User: What is the target?

Model: It is a dinitrogenase iron-molybdenum cofactor biosynthesis protein from Methanomicrobiales, possibly just one domain of it. The binder is a nanobody.

User: Here is the target sequence: MRICITSKGTDPQDPVEERFGRSPYFLIIDQKTGKWTAVTNPVAADVGGVGPRAAQLLVDNDVSVVITGNVGGNARTALESAGIDVFLVREAATAASAYELYQKGSLQPLF

And the starting nanobody: EVQLVESGGGLVQAGGSLRLSCVASGITISDHTIAWYRQPPGNERDWVATIYGSDTYYADSVKGRFTVSRDNAKNTLYLQMNSLEPEDTATYYCWDVNSVIWGQGTLVTVSS

A model of the two together, with the target as the first chain:
């Protein structure tokens, strides 16, 4: 299973980015190997439509779960249609700590 | 509760070998995914190798030189490091992907 956390940086110790579509990086952990991969979000600075396009980027990376602070309506629809589960993290935490909370069942599902 | 303790680090000359150990307690190591990571001085932690079931996975930079293995009776994960290079200098950690627990690390210094 591949889990994405929206992040301000490329390292798992960097802060979570609260916004989904505007996140500069997606940090993806592969639970099979424990490997973290940083993916640059090419649409983060675009004028519009960033949420659904970011959701497609996650589909292309075989992501099953995203952990983020906020998801806009169009992004939510796209993630839901793709079968990607969404969990919300409320405080600015690192990607590593967000993953820990997810593993403990401590995060709130969006849907 | 869950603890991972690395050992076997030290100073070694380029071209040399070391074997690192990661002893687990509070879990059965064969039921978990445990990965080796390393952190070079002043840099981020990098994934090195993982054993998952009977499969092994390696970062490109260590493939063919490092071998990960497991002794279930001793609840211990190993990293055999051969043909060491100065760029392998780092603190090496084992990490339990399931419980999200890190060991404290063991320092490997490779001199040229």
């Amino acid at each position: 299973m591949r889990i994405c956390i929206t992040s301000k940086g490329t390292d798992p110790q960097d802060p979570v980015e609260e916004r989904f579509g505007r996140s500069p990086y997606f940090l993806i952990i592969d639970q099979k190997t424990g490997k973290w991969t940083a993916v640059t979000n090419p649409v983060a600075a675009d004028v519009g439509g960033v949420g659904p396009r970011a959701a497609q980027l996650l589909v292309d990376n075989d992501v099953s779960v995203v952990i983020t602070g906020n998801v806009g309506g169009n992004a939510r629809t796209a993630l839901e249609s793709a079968g990607i589960d969404v969990f919300l993290v409320r405080e600015a935490a690192t990607a590593a700590s967000a993953y820990e909370l997810y593993q403990k069942g401590s995060l709130q599902p969006l849907f | 509760e869950v603890q991972l303790v690395e050992s076997g680090g030290g100073l070694v000359q380029a071209g040399g070998s070391l074997r690192l150990s990661c002893v687990a307690s509070g879990i059965t190591i064969s039921d978990h995914t445990i990965a080796w990571y390393r952190q070079p001085p002043g840099n981020e932690r990098d994934w090195v190798a993982t054993i998952y079931g009977s499969d092994t996975y390696y970062a490109d930079s260590v493939k063919g030189r490092f071998t990960v293995s497991r002794d279930n009776a001793k609840n211990t994960l190993y990293l055999q490091m051969n043909s060491l290079e100065p760029e392998d200098t780092a603190t090496y950690y084992c990490w339990d992907v399931n419980s999200v627990i890190w060991g404290q690390g063991t320092l490997v210094t490779v001199s040229s």

Where does it sit?

Model: Mainly on the target's Q31–T33 loop, the flanking strands and a neighbouring helix bearing Y99, E100 and Q103. The binder's CDR2 and framework residues Y37 and W47 meet the loop and the strand after it, while CDR3 reaches the helix. Numbering is sequential along each chain, rather than by an antibody scheme. All structures and outcomes here are computed predictions, untested by experiment.

User: Take the starting binder as the parent. Does a mutant with T50Y and V97Y bind better or worse?

Model: Much worse, by prediction, and no reliable pose emerges. In the parent, CDR2 residue T50 hydrogen-bonds to the backbone of target T33, and CDR3 residue V97 rests against target Q31 and G34. Tyrosine may be too bulky for either spot.

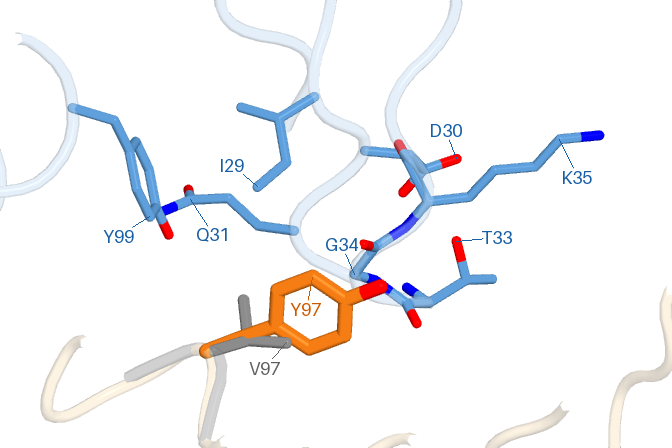
V97Y overlaid on the parent's pose near target Q31, G34 and Y99, with the old side chain gray, the new one orange and target residues blue. In every panel, a dashed line is a polar contact in that particular model; only those that persist from model to model count as bonds in the text.

User: What's the likely effect of T50I with Y52F?

Model: Likely a large loss in binding, with no convincing complex. The parent's T50 bonds to the target loop, and its Y52, also in CDR2, lies against target K32. Both changes remove a hydroxyl, and isoleucine cannot make threonine's side-chain hydrogen bond, but their effects cannot be separated.

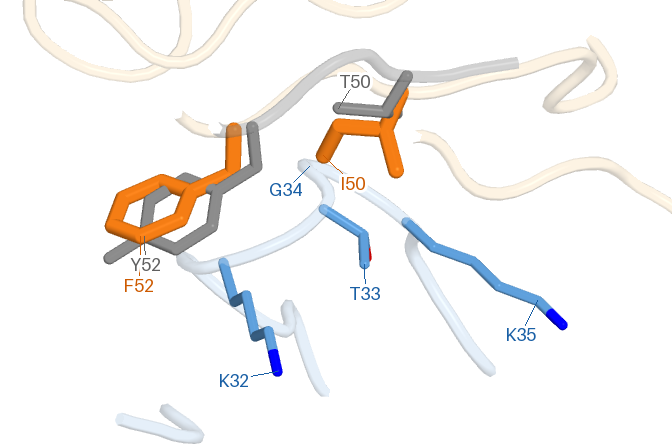
T50I and Y52F overlaid on the parent's pose beside target K32 and T33.

User: Is T33L with A35T and Y52G beneficial, detrimental or neutral?

Model: Detrimental, in the prediction. The binder docks differently. Its residue 33, in CDR1, leaves target T33 and as leucine lies against Q103 and K104, with its backbone bonding to E100. Binder position 35 loses its faint touch on target T33, and glycine offers nothing to replace Y52's contact with K32.

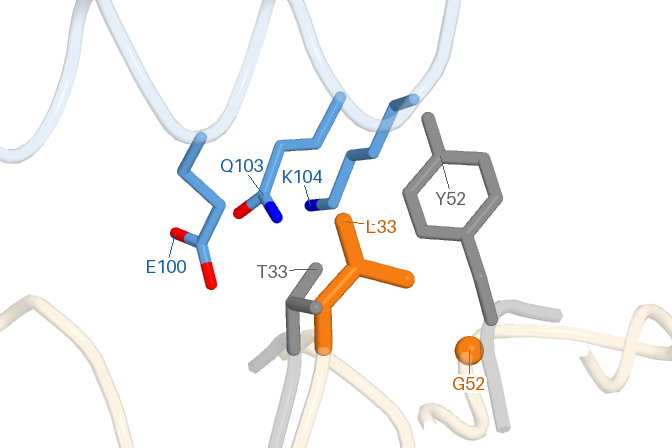
T33L and Y52G near target E100, Q103 and K104, with the parent overlaid on the new pose.

User: Is the effect of Y52P with V100L on affinity positive, negative or null?

Model: Strongly negative, as modelled, and the pose becomes uncertain. Proline removes the ring that meets target K32 and may distort CDR2. Leucine enlarges a CDR3 side chain that already touches target Y99, E100 and Q103. Either could be responsible.

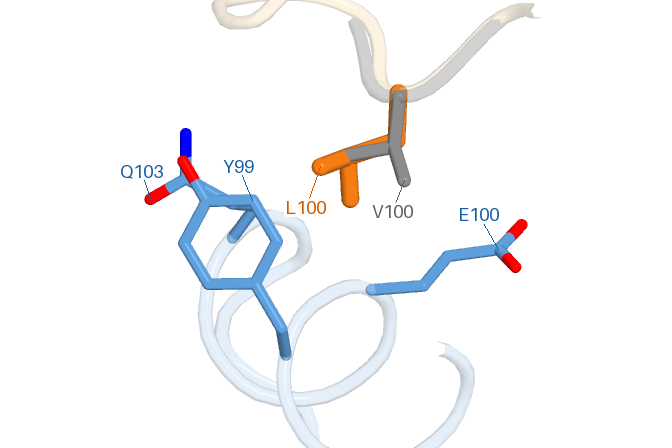
V100L overlaid on the parent's pose beside target Y99, E100 and Q103.

User: Predict the outcome of T50S on complex formation.

Model: Complex formation is predicted to be favoured. Serine keeps the contact and backbone hydrogen bond with target T33. Elsewhere, the binder's own T33 gains a bond to the backbone of target Q31 and touches K32, while binder Y57 loses contact with K32. Dropping a methyl while keeping the hydroxyl may let the loop settle more comfortably. This mutant becomes the parent.

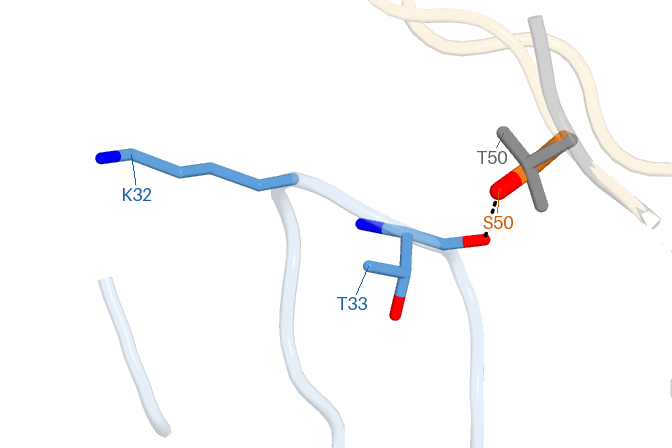
T50S beside target K32 and T33.

User: What does T33N with Y52I do to binding?

Model: It is predicted to weaken binding sharply, leaving no dependable pose. Binder T33 bonds to the backbone of target Q31, and asparagine, though polar, may not reproduce that geometry. Isoleucine also replaces the flat ring against target K32 with a branched side chain.

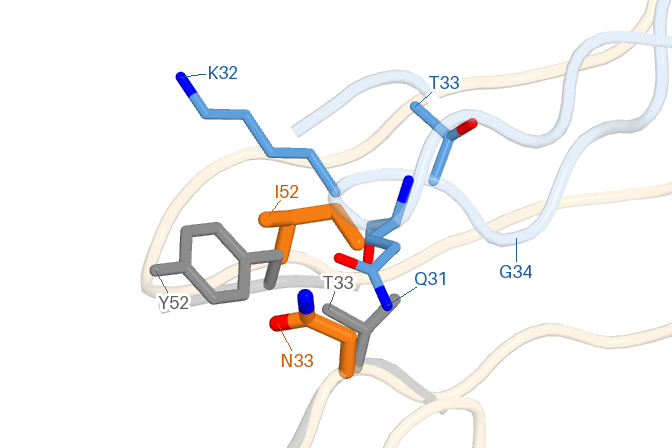
T33N and Y52I overlaid on the parent's pose near target Q31, K32 and T33.

User: Would a mutant with Y57I and V97P bind better or worse than the parent?

Model: Far worse, according to the prediction. The pose shifts and neither new residue keeps a steady contact. CDR2 position 57 leaves target T33, position 97 leaves Q31, G34 and Y99, and binder T33 loses its hold on the loop. Proline has no backbone NH and restricts the chain, which may reshape CDR3.

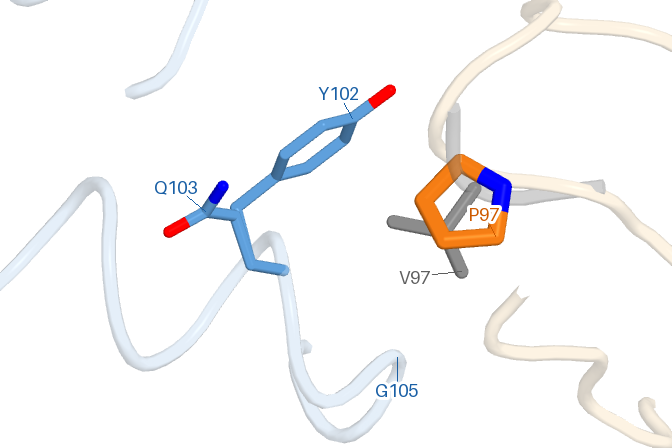
V97P near target Y102, Q103 and G105, with the parent overlaid on the new pose.

User: What should I expect from Y57W, W95L and V97M together?

Model: Probably a large drop in binding, with no trustworthy pose. In the parent, CDR3 residue W95 covers target I29, G34 and Y99, with V97 alongside. Leucine offers less surface, methionine is longer and more flexible, and tryptophan adds bulk against target T33. Staying hydrophobic appears insufficient when the shapes change this much.

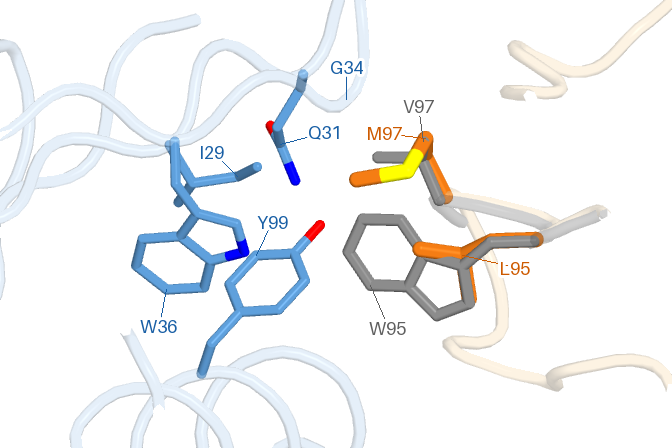
W95L and V97M overlaid on the parent's pose near target I29, G34 and Y99.

User: Choose one label for T33W with S50N: beneficial, detrimental or neutral.

Model: Detrimental, and heavily so in the prediction, which finds no settled pose. Both parent residues are small and hydrogen-bond to the target's backbone, binder T33 at Q31 and S50 at target T33. Larger replacements may crowd that close approach.

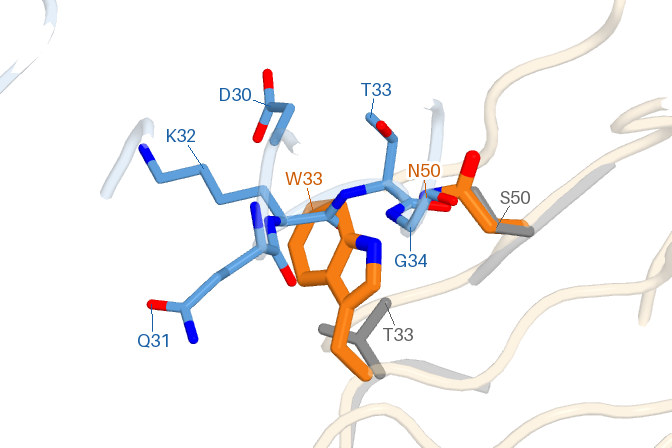
T33W and S50N overlaid on the parent's pose along target D30 to G34.

User: Does T33Q with V97A have a positive, negative or null effect on affinity?

Model: Positive, as computed, with a shift in pose. Binder Q33 bonds to the backbone of target D30 and Q31 and also to Y99 and Q103, so its long, polar side chain links loop and helix. A97 keeps contact with G34, gives up Q31 and trades its backbone bond from Y99 to W36.

Binder Y37 now bonds to the backbone of target T33 instead of G34, S50 bonds to that of K32, and binder E44 moves away from the like charge of target D11. This pair alone cannot divide the credit, and both changes enter the new parent.

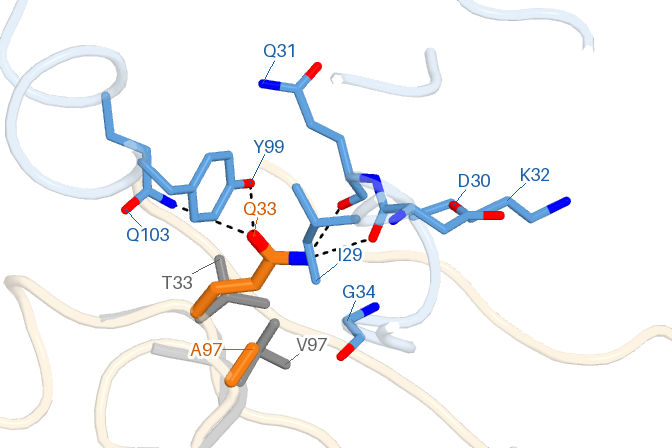
T33Q and V97A near target Q31, G34, Y99 and Q103, with the previous parent overlaid on the new pose.

User: How would Y52S with S99G affect complex formation?

Model: It is predicted to be disfavoured. Binder Y52 now lies against target Q103, and serine loses that contact, while binder Q33 also loses its bond to Q103. Glycine at CDR3 position 99 keeps the backbone bond to target Q13. That points toward the missing ring, although glycine's flexibility could contribute.

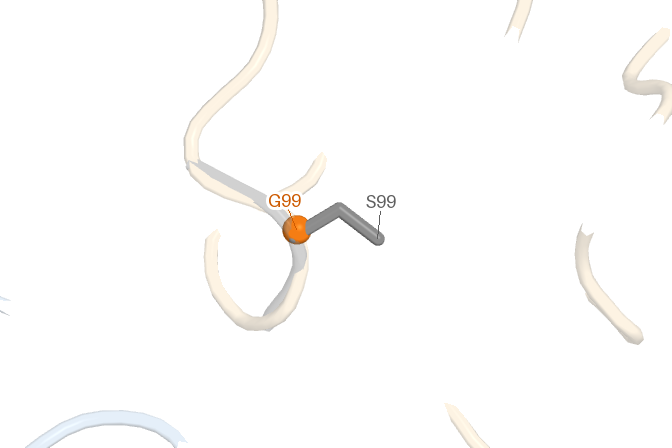
S99G, with no target residue close enough to be drawn.

User: What do A35R and N98F do to binding?

Model: They are predicted to weaken it greatly, and no clear pose remains. Binder A35 only grazes target T33, and a long, charged arginine may not fit there. Phenylalanine cannot make the side-chain hydrogen bonds of N98, which in the parent bonds to target Q103. Neither change can be blamed alone.

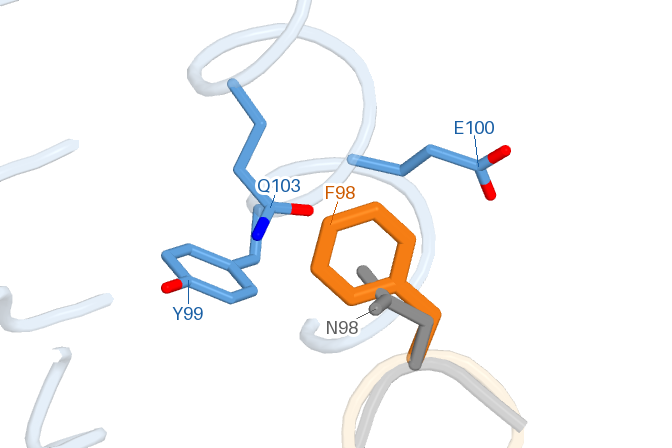
N98F overlaid on the parent's pose beside target Y99, E100 and Q103.

User: Is Y52N alone better or worse than the parent?

Model: Much worse; the prediction no longer places the binder with confidence. As a single change, it shows that position 52 matters. A short amide probably cannot replace the broad surface that tyrosine presents to target Q103.

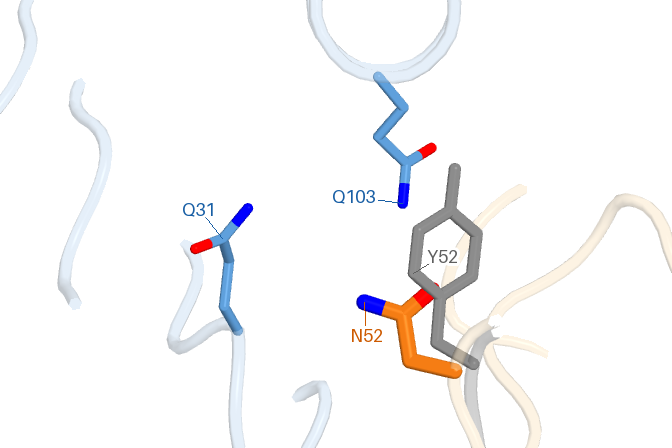
Y52N overlaid on the parent's pose near target Q31 and Q103.

User: What's the likely effect of Q33S?

Model: Likely a large loss in binding. Serine bonds to the backbone of target Q31 and K32, but the links to Y99 and Q103 disappear. The pose shifts, returning binder Y37 to target G34 and binder E44 to the vicinity of D11. This isolates Q33 and suggests that its reach to the helix holds the parent's pose.

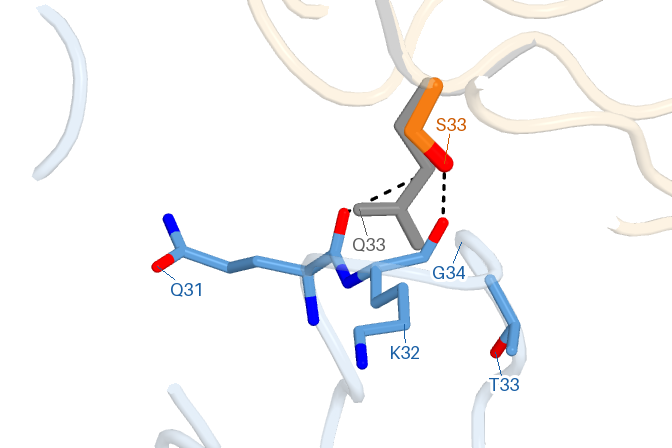
Q33S near target Q31 to G34, with the parent overlaid on the new pose.

User: Which label fits T28I with A97V and N98F: beneficial, detrimental or neutral?

Model: Beneficial, by prediction. F98 exchanges a hydrogen bond to target Q103 for broad contact with Y99, E100, Q103 and K104, whose ring and side-chain carbons can accommodate an aromatic group. The restored V97 touches G34 and Y99, while I28 in CDR1, like the threonine before it, makes no steady contact. Binder Y52 gains a bond to the backbone of Q103, and Q33 settles against Y99 but releases D30.

Better helix coverage plausibly explains the gain, though no change is isolated. The earlier loss with N98F may therefore reflect A35R or the different background. All three changes carry forward.

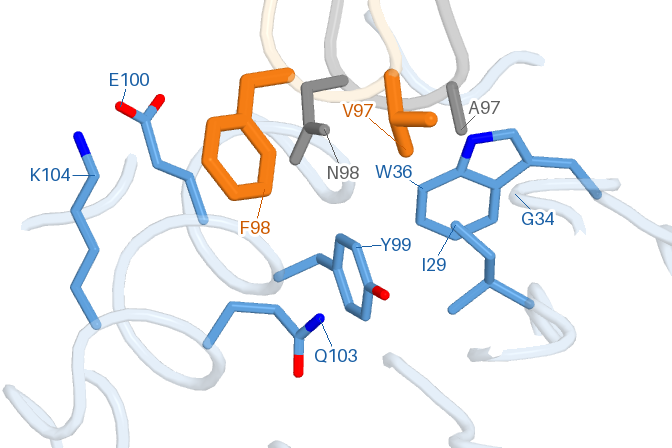
A97V and N98F beside target G34, Y99, E100, Q103 and K104.

User: Are D31E, A35N and V100Y together positive, negative or null for affinity?

Model: Strongly negative, in the model. E31 in CDR1 only brushes target K104, as D31 does. N35 adds a bond to the backbone of target T33, and Y100 keeps P12 while trading Q13 for W36. Binder W95 still touches G34 but loses its bond to that backbone, and Q33 loses its packing against Y99. These exchanges do not clearly explain so large a drop.

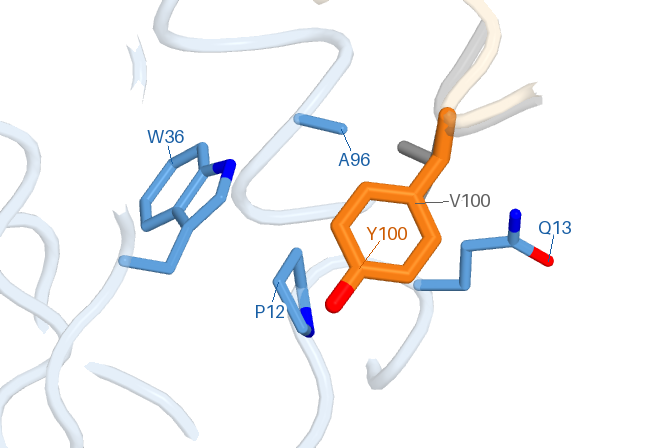
V100Y near target P12, Q13 and W36.

User: Predict how D31A, Y52K and F98V affect complex formation.

Model: It is predicted to be strongly disfavoured. A31 loses the faint contact with target K104. K52 still touches Q103 but lacks tyrosine's bond to its backbone, and V98 reaches Y99 and E100 but neither Q103 nor K104. Binder V97 gains contacts with target I29 and W36, which apparently cannot offset the reduced hold on the helix.

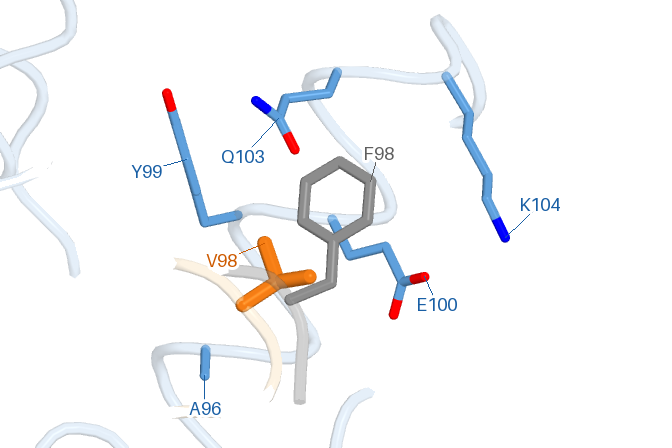
F98V beside target Y99, E100, Q103 and K104.

User: What does Y52S with V97I do to binding?

Model: It is predicted to weaken it. Serine hardly reaches target Q103 and loses the bond to its backbone. I97 touches G34 and Y99 just as valine does, while binder W95 loses its bond to G34. The result fits the earlier losses at position 52, though isoleucine may share the blame.

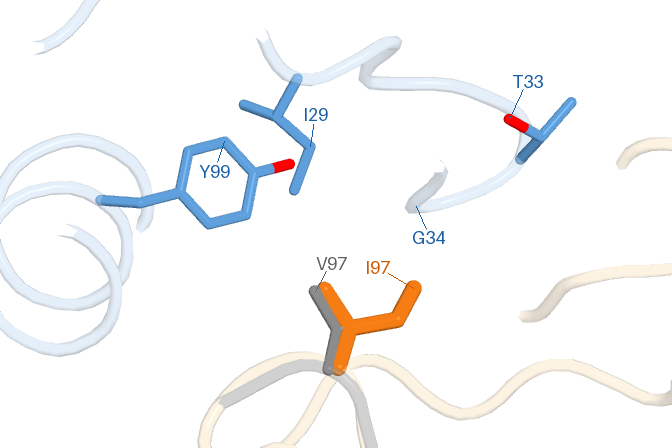
V97I beside target I29, G34 and Y99.

User: Which design is best overall?

Model: The one carrying T28I, T33Q, T50S and N98F, with valine back at 97. It is predicted to bind far better than the starting nanobody, and its interface is modelled with confidence.

Its sequence is: EVQLVESGGGLVQAGGSLRLSCVASGIIISDHQIAWYRQPPGNERDWVASIYGSDTYYADSVKGRFTVSRDNAKNTLYLQMNSLEPEDTATYYCWDVFSVIWGQGTLVTVSS

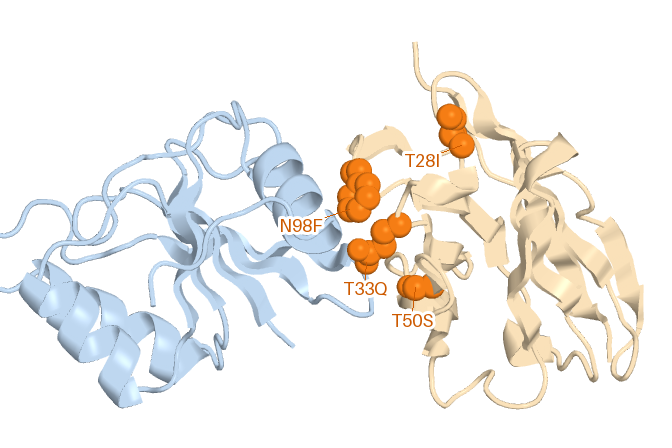
The final complex, with the target pale blue, the binder pale orange and side chains that differ from the start as orange spheres.

User: So what does this target want from a binder?

Model: The predictions favour hydrogen bonds to the backbone of target Q31–G34, combined with coverage of the helix from Y99 to K104. Binder Q33 joins the two with a long, polar side chain. A small hydroxyl at 50 suits the loop, with Y37 and W95 adding bonds to its backbone and W47 and Y57 resting against target K32.

On the helix, they favour tyrosine at binder position 52 for both its ring and its hydroxyl, a compact hydrophobic residue at 97 and an aromatic at 98, although the last two rest on combined changes. Binder S99 and V100 cover the edge at target P12 and Q13, while I28 has no evident role.

The clearest things to avoid are shortening Q33 and replacing Y52. Mutants with larger residues at 35, 50 or 100, or with proline at 52 or 97, are also predicted to bind worse, though always alongside other changes.